# Designing a minibinder against SarZ

The target was the HTH-type transcriptional regulator SarZ from Clostridium.

Target sequence: MNEKRATLIKLVNRLYRHTQAHLDVALEKFNLTSGMYPFILKLEQCEGISQNCISKMLKVDKAMSARTIKRLIELDYIRKEVDKDDSRAFRLYLTEKSRSIIPEIRREIWGWINIISNGLPDEEIDKVVDFLNNALINAQTYKDGNMEGEKIHGKCE

Starting binder sequence: SRLFRRYYYYKRLQNAIEDRIDDLLFGPGTSGSSAAELAALFEAQERVNKRFDAFLDIFLSGDDDDDE

Predicted complex (target, then binder):
Amino acid sequence: MNEKRATLIKLVNRLYRHTQAHLDVALEKFNLTSGMYPFILKLEQCEGISQNCISKMLKVDKAMSARTIKRLIELDYIRKEVDKDDSRAFRLYLTEKSRSIIPEIRREIWGWINIISNGLPDEEIDKVVDFLNNALINAQTYKDGNMEGEKIHGKCE
Amino acid sequence: SRLFRRYYYYKRLQNAIEDRIDDLLFGPGTSGSSAAELAALFEAQERVNKRFDAFLDIFLSGDDDDDE
Repeated sequence: MNEKRATLIKLVNRLYRHTQAHLDVALEKFNLTSGMYPFILKLEQCEGISQNCISKMLKVDKAMSARTIKRLIELDYIRKEVDKDDSRAFRLYLTEKSRSIIPEIRREIWGWINIISNGLPDEEIDKVVDFLNNALINAQTYKDGNMEGEKIHGKCE
Repeated sequence: SRLFRRYYYYKRLQNAIEDRIDDLLFGPGTSGSSAAELAALFEAQERVNKRFDAFLDIFLSGDDDDDE
């Protein structure tokens, strides 16, 4: 039992690294890496969010987020506008180029999902999803309890 | 492209180091201590991560995209 619990972290880390490696190769044709495409997909869900907001949402440090956003702007996947309510902030939007490739990005992601889930019954997948969701809640609850004074109310909207 | 091949090289190296660290920290085959190996792996990880971060400045800057 304790051995399986330690193996959980190892397996999560390794599957994540396999996923990133696969998507790096699959998305190279768009000059995107596995670290870059999540910015595009996040903006599809909520265009007009700030650079700080997307950094927090994706849990990417601000310096890496800035470099990634700069590159995505250079590739013409994202455009930036000055926030009219805060001239020191920028709002991020998709370009038509991004919108044209999003379906293929999603196809590559689903292709990988099908590969790693092959032969796994839906009931077992549901159990794993429920387990991981609960583990994430536990991790967040611990972090919130240990980070008194950190401002939670600064979330993006 | 040349930049992507360099990117893959760093990612493969990072992943191999992380996989080995995970094997030593979390694997069922942990035979007690490989403290020297683990220390060497952390040092290698730090060196590789530093080189990769410097490479990412080039990769994400756009200047070297024309080297294809």

All structures and binding outcomes described here were computed predictions, not measurements.

## Helix ends and outlying positions

The first variant carried Tyr9→Arg + Phe26→Tyr, and I'd call it a winner for predicted binding over the starting design. Binder position 9, in helix 1, had no lasting contact with SarZ before or after. At the far end of that helix, Phe26 had rested against the target's Ala6, Ile9 and Lys10. Tyrosine, which adds a hydroxyl to the same ring, kept Ile9 and Lys10, and the binder's Asp22 also settled against Lys10. Neither edit could be credited alone, and both were carried forward in the incumbent, the best design so far.

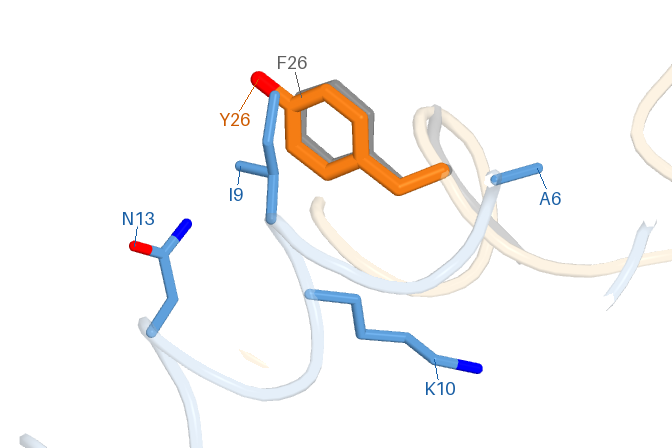
Phe26→Tyr is shown with the old side chain in gray, the new one in orange, and target residues Ala6, Ile9, Lys10 and Asn13 in blue. The close-ups each come from a single predicted structure, whose polar contacts are dashed; only those that persist from model to model count as bonds in the text.

The Leu60→Ser + Ser61→Arg variant, set against the incumbent, was a far weaker predicted binder. In helix 2, Leu60 had lain against the target's Arg67 and Arg71, whose long side chains offer nonpolar surface as well as charge. The small serine reached only Arg67, which the binder's Leu56 now touched too. Ser61 had grazed the target's Glu74, whereas arginine put a positive charge near the target's Lys70. Lost packing and repulsion may both have contributed.

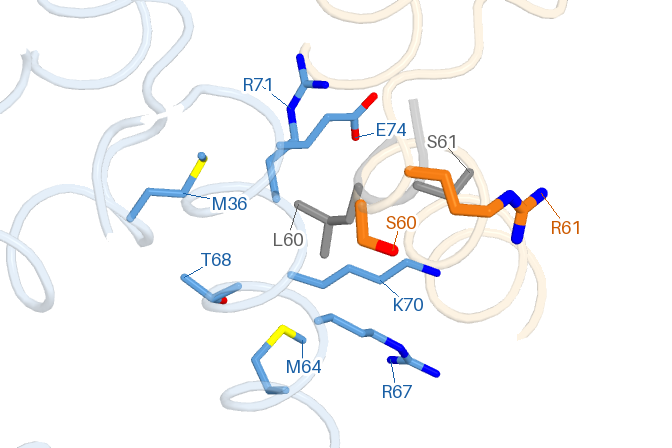
Leu60→Ser + Ser61→Arg is shown with target residues including Arg67, Lys70, Arg71 and Glu74.

Here Leu13→Val kept modelled binding about steady. Neither side chain at this helix 1 position made a persistent contact with the target, which probably explained the indifference. The incumbent kept leucine.

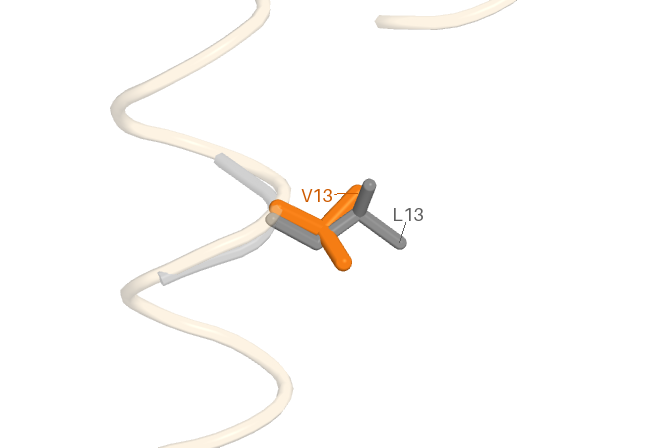
Leu13→Val is shown with no target residue close enough to be drawn.

## The acidic and aromatic side chains of helix 1

Introducing Glu18→Asp + Asp22→Asn was predicted to lower binding sharply. The binder's Glu18 and Asp22 had each formed a salt bridge with the target's Arg17, and Asp22 had also touched the target's Lys10 and hydrogen-bonded to its Asn13. The variant could not be placed reliably on SarZ, so its contacts were unknown. Shortening one acid while neutralizing the other plausibly disrupted this polar network, though their separate effects remained unresolved.

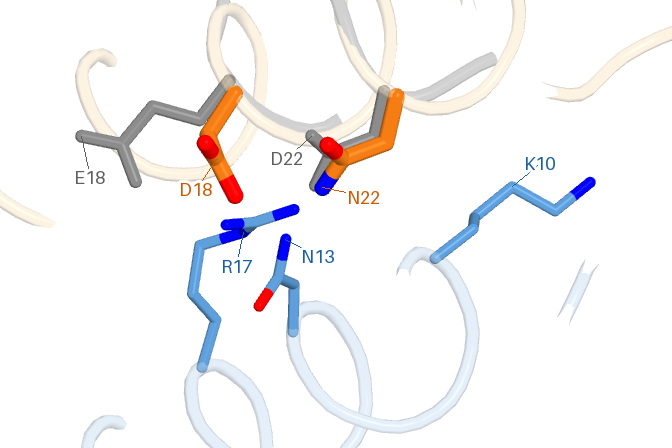
Glu18→Asp + Asp22→Asn is overlaid on the incumbent's pose beside target residues Lys10, Asn13 and Arg17.

I'd call Tyr7→Phe a loser for predicted binding. Near the start of helix 1, phenylalanine sat against the target's Asp24 and Thr33 just as tyrosine had, so the contacts did not explain the drop. The missing hydroxyl may simply have suited these polar neighbours better than a bare ring did.

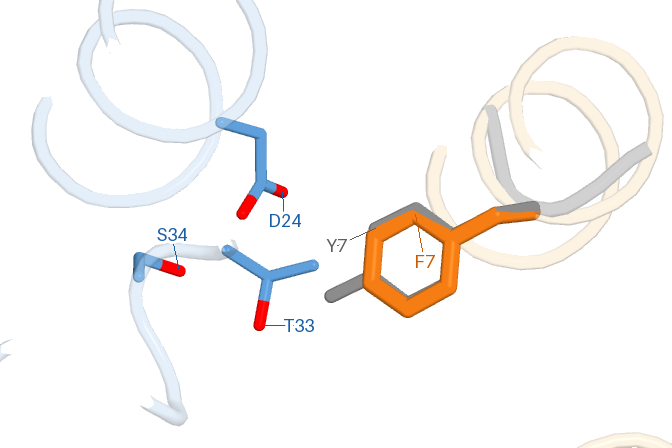
Tyr7→Phe is shown with target residues Asp24, Thr33 and Ser34.

The Phe4→Leu + Leu60→Phe variant was expected to bind much more weakly than the incumbent. The binder's Phe4 had covered the target's Glu28 and the adjoining loop around Asn31 and Thr33, while Leu60 had met the target's Arg67 and Arg71. No trustworthy bound arrangement emerged for the variant. From this pair alone, either the ring removed from helix 1 or the ring added to helix 2 could have been responsible.

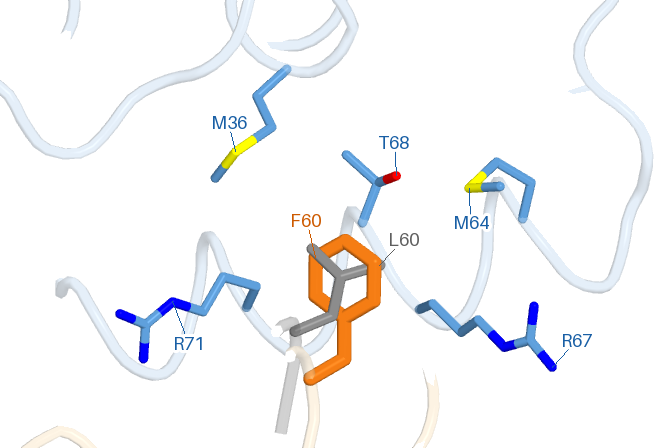
Leu60→Phe is shown with target residues Met36, Met64, Arg67, Thr68 and Arg71.

Here Glu18→Ala raised predicted binding, and the variant became the incumbent. Alanine gave up the salt bridge to the target's Arg17 but still touched that residue, and the binder's Tyr7 gained a hydrogen bond to the target's Asp24. Because the binder's Asp19 and Asp22 already paired with Arg17, the glutamate may have been dispensable. Alanine also favors helices and has no flexible side chain to immobilize on binding, which could have outweighed the lost charge pair.

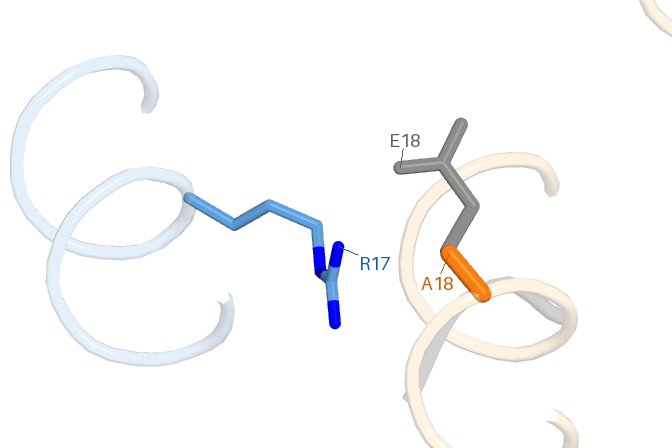
Glu18→Ala is shown beside the target's Arg17.

## Around the target's arginines

Introducing Pro28→Ser + Asp57→Ser left computed binding essentially intact. In the loop after helix 1, Pro28 had touched the target's Glu3 and Thr7, and serine retained only Glu3. In helix 2, the salt bridge from Asp57 to the target's Arg67 became a hydrogen bond from serine. A neutral polar partner therefore seemed adequate there, unless the edits offset each other. Neither was kept.

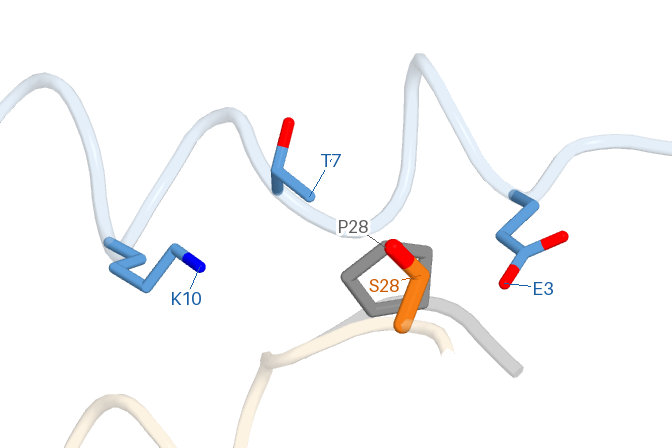
Pro28→Ser is shown with target residues Glu3, Thr7 and Lys10.

The Ala18→Lys + Phe59→Lys variant, compared with the incumbent, was modelled as a far weaker binder. Ala18 had faced the target's Arg17, and Phe59 in helix 2 had leaned on the target's Thr33. The variant's position on SarZ was too uncertain to read new contacts. Lysine at 18 could have repelled Arg17, while lysine at 59 replaced a broad nonpolar ring with a flexible charged chain.

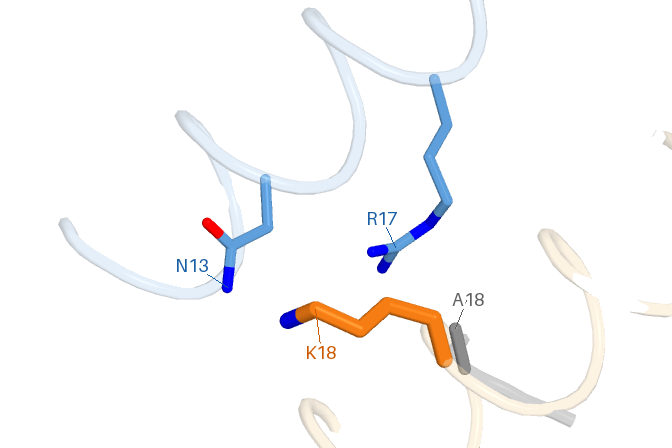
Ala18→Lys is overlaid on the incumbent's pose beside target residues Asn13 and Arg17.

Here Asp19→Tyr lowered predicted binding greatly. From the middle of helix 1, Asp19 had made salt bridges with the target's Arg14 and Arg17, plus a backbone hydrogen bond to Arg14. Tyrosine lay against both arginines but preserved none of that bonding. As the edit came alone, it strongly suggested that this basic patch needed a complementary charge, and that mere contact was a poor substitute.

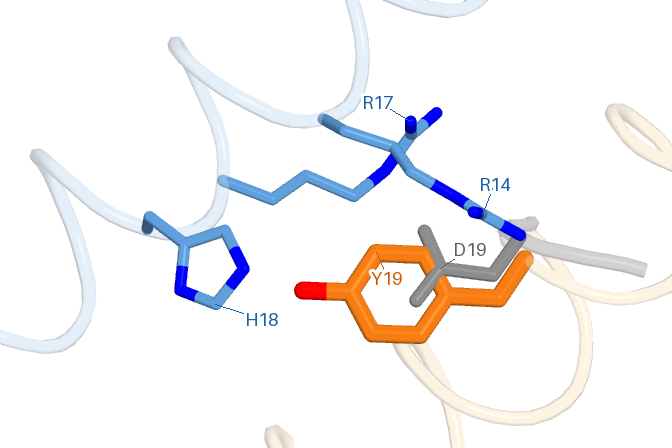
Asp19→Tyr is shown with target residues Arg14, Arg17 and His18.

## The target's Asn31 loop and Arg67 helix

Introducing Phe4→Trp + Phe42→Arg raised computed binding, and both edits entered the incumbent. Phe4 had been touching the target's Glu28, Asn31 and Thr33. Tryptophan, with a larger ring system and an NH donor, kept these, reached the target's Leu32 and hydrogen-bonded to Asn31. Position 42, in helix 2, had no stable target contact in either form. The contacts pointed to Trp4 as the likelier contributor, but no variant isolated it.

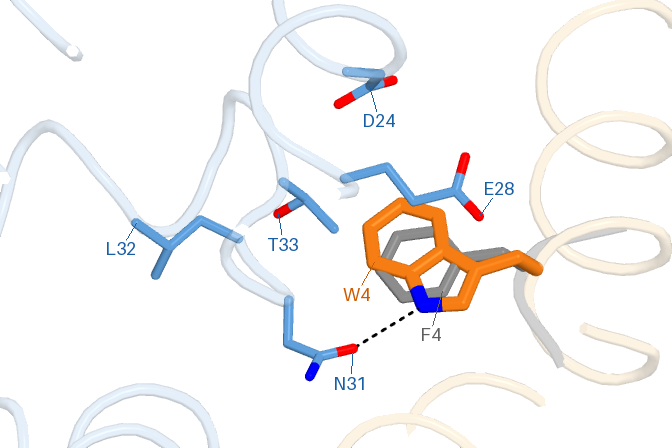
Phe4→Trp is shown with target residues Asp24, Glu28, Asn31, Leu32 and Thr33.

I'd call Leu60→Phe, this time made alone, neutral for predicted binding. The ring met the target's Arg67 and Arg71 as leucine had, suggesting that either sizeable hydrophobic residue would serve. This cast suspicion on Phe4→Leu in the earlier pair, although the surrounding design had since changed. Leucine stayed.

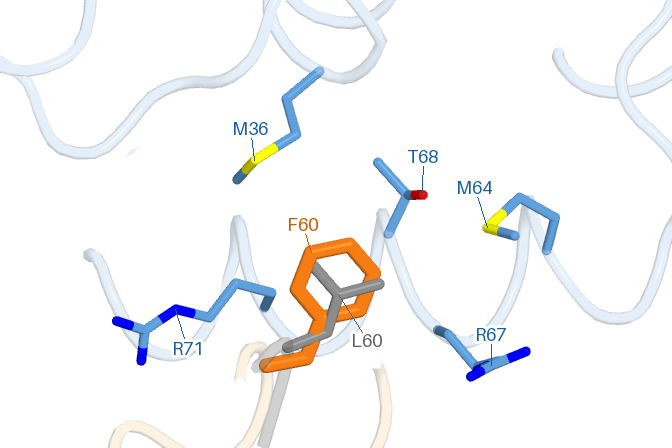
Leu60→Phe is shown among the target's Met36, Met64, Arg67, Thr68 and Arg71.

## Along the target's first helix

The Ala18→Ile + Pro28→Asp variant was predicted to bind far more weakly than the incumbent. Isoleucine still touched the target's Arg17, but the binder's Asp22 lost its hydrogen bond to the target's Asn13. Pro28 had only brushed the target's Glu3, and aspartate now placed a like charge beside it. That repulsion was one possible cause. Another was that the bulkier, β-branched isoleucine unsettled the helix near Asp22.

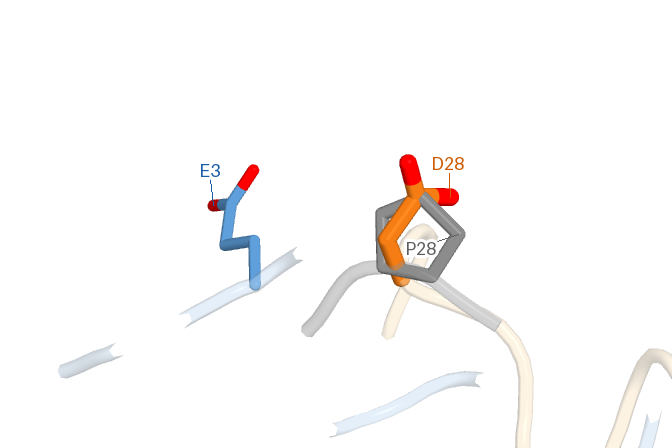
Pro28→Asp is shown beside the target's Glu3.

Here Tyr8→Leu lowered modelled binding. This helix 1 tyrosine had spanned the target's Asp24, Val25 and Glu28, hydrogen-bonding to Glu28 and to the backbone of Asp24. Leucine kept only the nonpolar contact with Val25. Elsewhere, the binder's Trp4 lost its hydrogen bond to the target's Asn31, and the binder's Asp53 lost its backbone hydrogen bond to the target's Arg67. The site appeared to use both the reach of the ring and its polar tip.

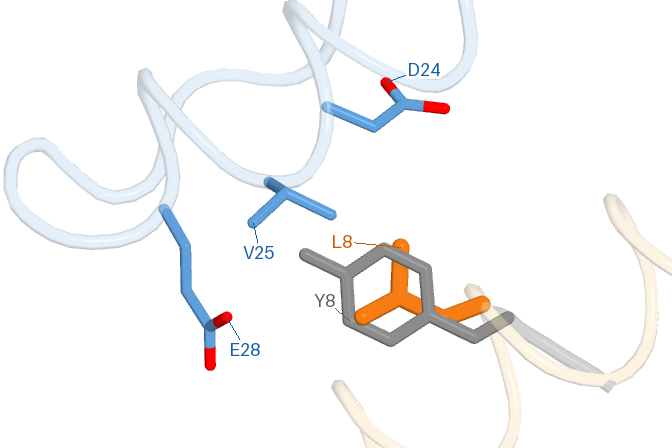
Tyr8→Leu is shown with target residues Asp24, Val25 and Glu28.

Introducing Asp19→Trp + Gly62→Trp was expected to weaken binding severely. Asp19 had engaged the target's Arg14 and Arg17, while Gly62, in the loop after helix 2, had scarcely reached the target's Arg71 and Glu74. The prediction gave no dependable placement for the variant. The loss was consistent with the earlier aromatic replacement of Asp19, though added bulk at 62 may also have hurt.

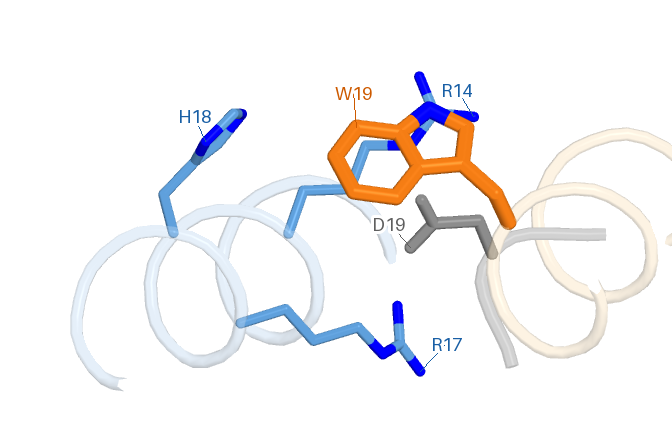
Asp19→Trp is shown with target residues Arg14, Arg17 and His18.

I'd call Tyr7→Arg a loser for computed binding. Arginine kept contact with the target's Thr33 and traded tyrosine's packing and hydrogen bond with the target's Asp24 for a salt bridge. Meanwhile, the binder's Trp4 no longer hydrogen-bonded to the target's Asn31. Together with the phenylalanine result, this suggested that position 7 benefited from ring and hydroxyl in combination.

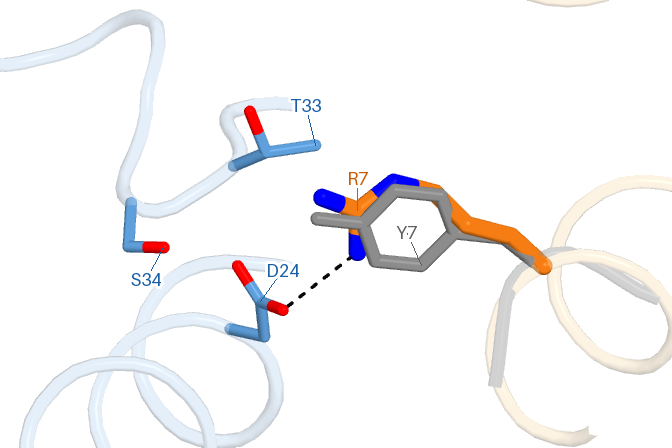
Tyr7→Arg is shown with target residues Asp24, Thr33 and Ser34.

Here Pro28→Ala + Asp65→Gly held predicted binding roughly level. Alanine lost proline's glancing contact with the target's Glu3, and position 65, in the binder's helix 3, had no regular partner on SarZ either way. Little of the interface seemed to depend on these side chains, and the incumbent stood.

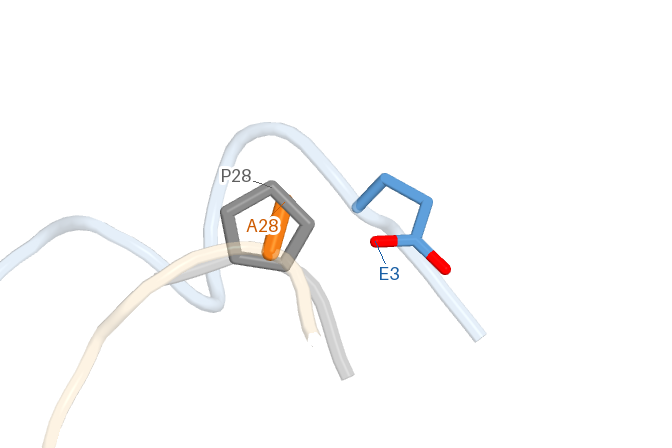
Pro28→Ala is shown beside the target's Glu3.

## The whole interface

The best design overall was the variant that added Phe4→Trp + Phe42→Arg to the earlier Tyr9→Arg + Phe26→Tyr and Glu18→Ala. It was predicted to bind far better than the starting design, with a confidently modelled interface.

Final binder sequence: SRLWRRYYRYKRLQNAIADRIDDLLYGPGTSGSSAAELAALREAQERVNKRFDAFLDIFLSGDDDDDE

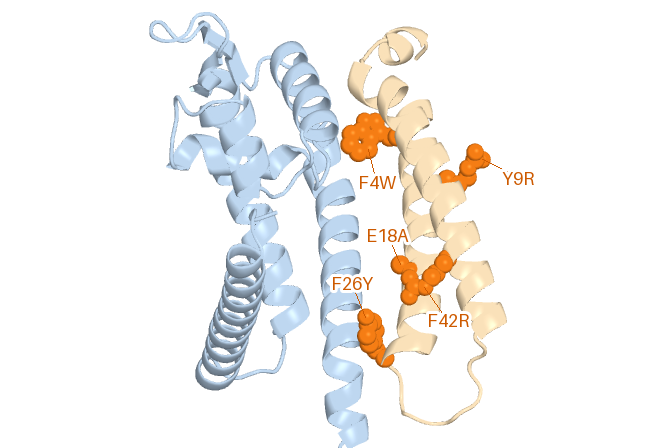
The final complex is shown with the target in pale blue, the binder in pale orange, and the side chains that differ from the start as orange spheres.

The predictions favored a binder whose helix 1 changed chemistry along its length. Near its start, they preferred aromatic side chains that could also hydrogen-bond: Trp4 against the target's Glu28 and Asn31 loop, Tyr7 against its Asp24 and Thr33, and Tyr8 against its Asp24, Val25 and Glu28. Further along, acids matched the target's Lys10, Arg14 and Arg17. The evidence was clearest for the binder's Asp19, since Asp22 was changed only in a pair and Asp23 was never edited. A small alanine did best at binder position 18, and Tyr26 completed the helix's contacts against the target's Ile9 and Lys10.

On helix 2, the favored design set hydrophobic Leu56 against the target's Met64, Phe59 against its Thr33, and Leu60 against its Arg67 and Arg71, where phenylalanine did about as well. The binder's Asp53 and Asp57 paired with Arg67, although serine appeared tolerable at 57.

The predictions argued against replacing the binder's Asp19 with an aromatic residue or giving up the tyrosines at 7 and 8. With less certainty, because those edits came in pairs, they also disfavored shrinking positions 4 and 60, putting a charge at 59, and placing like charges near the target's Glu3, Arg17 or Lys70.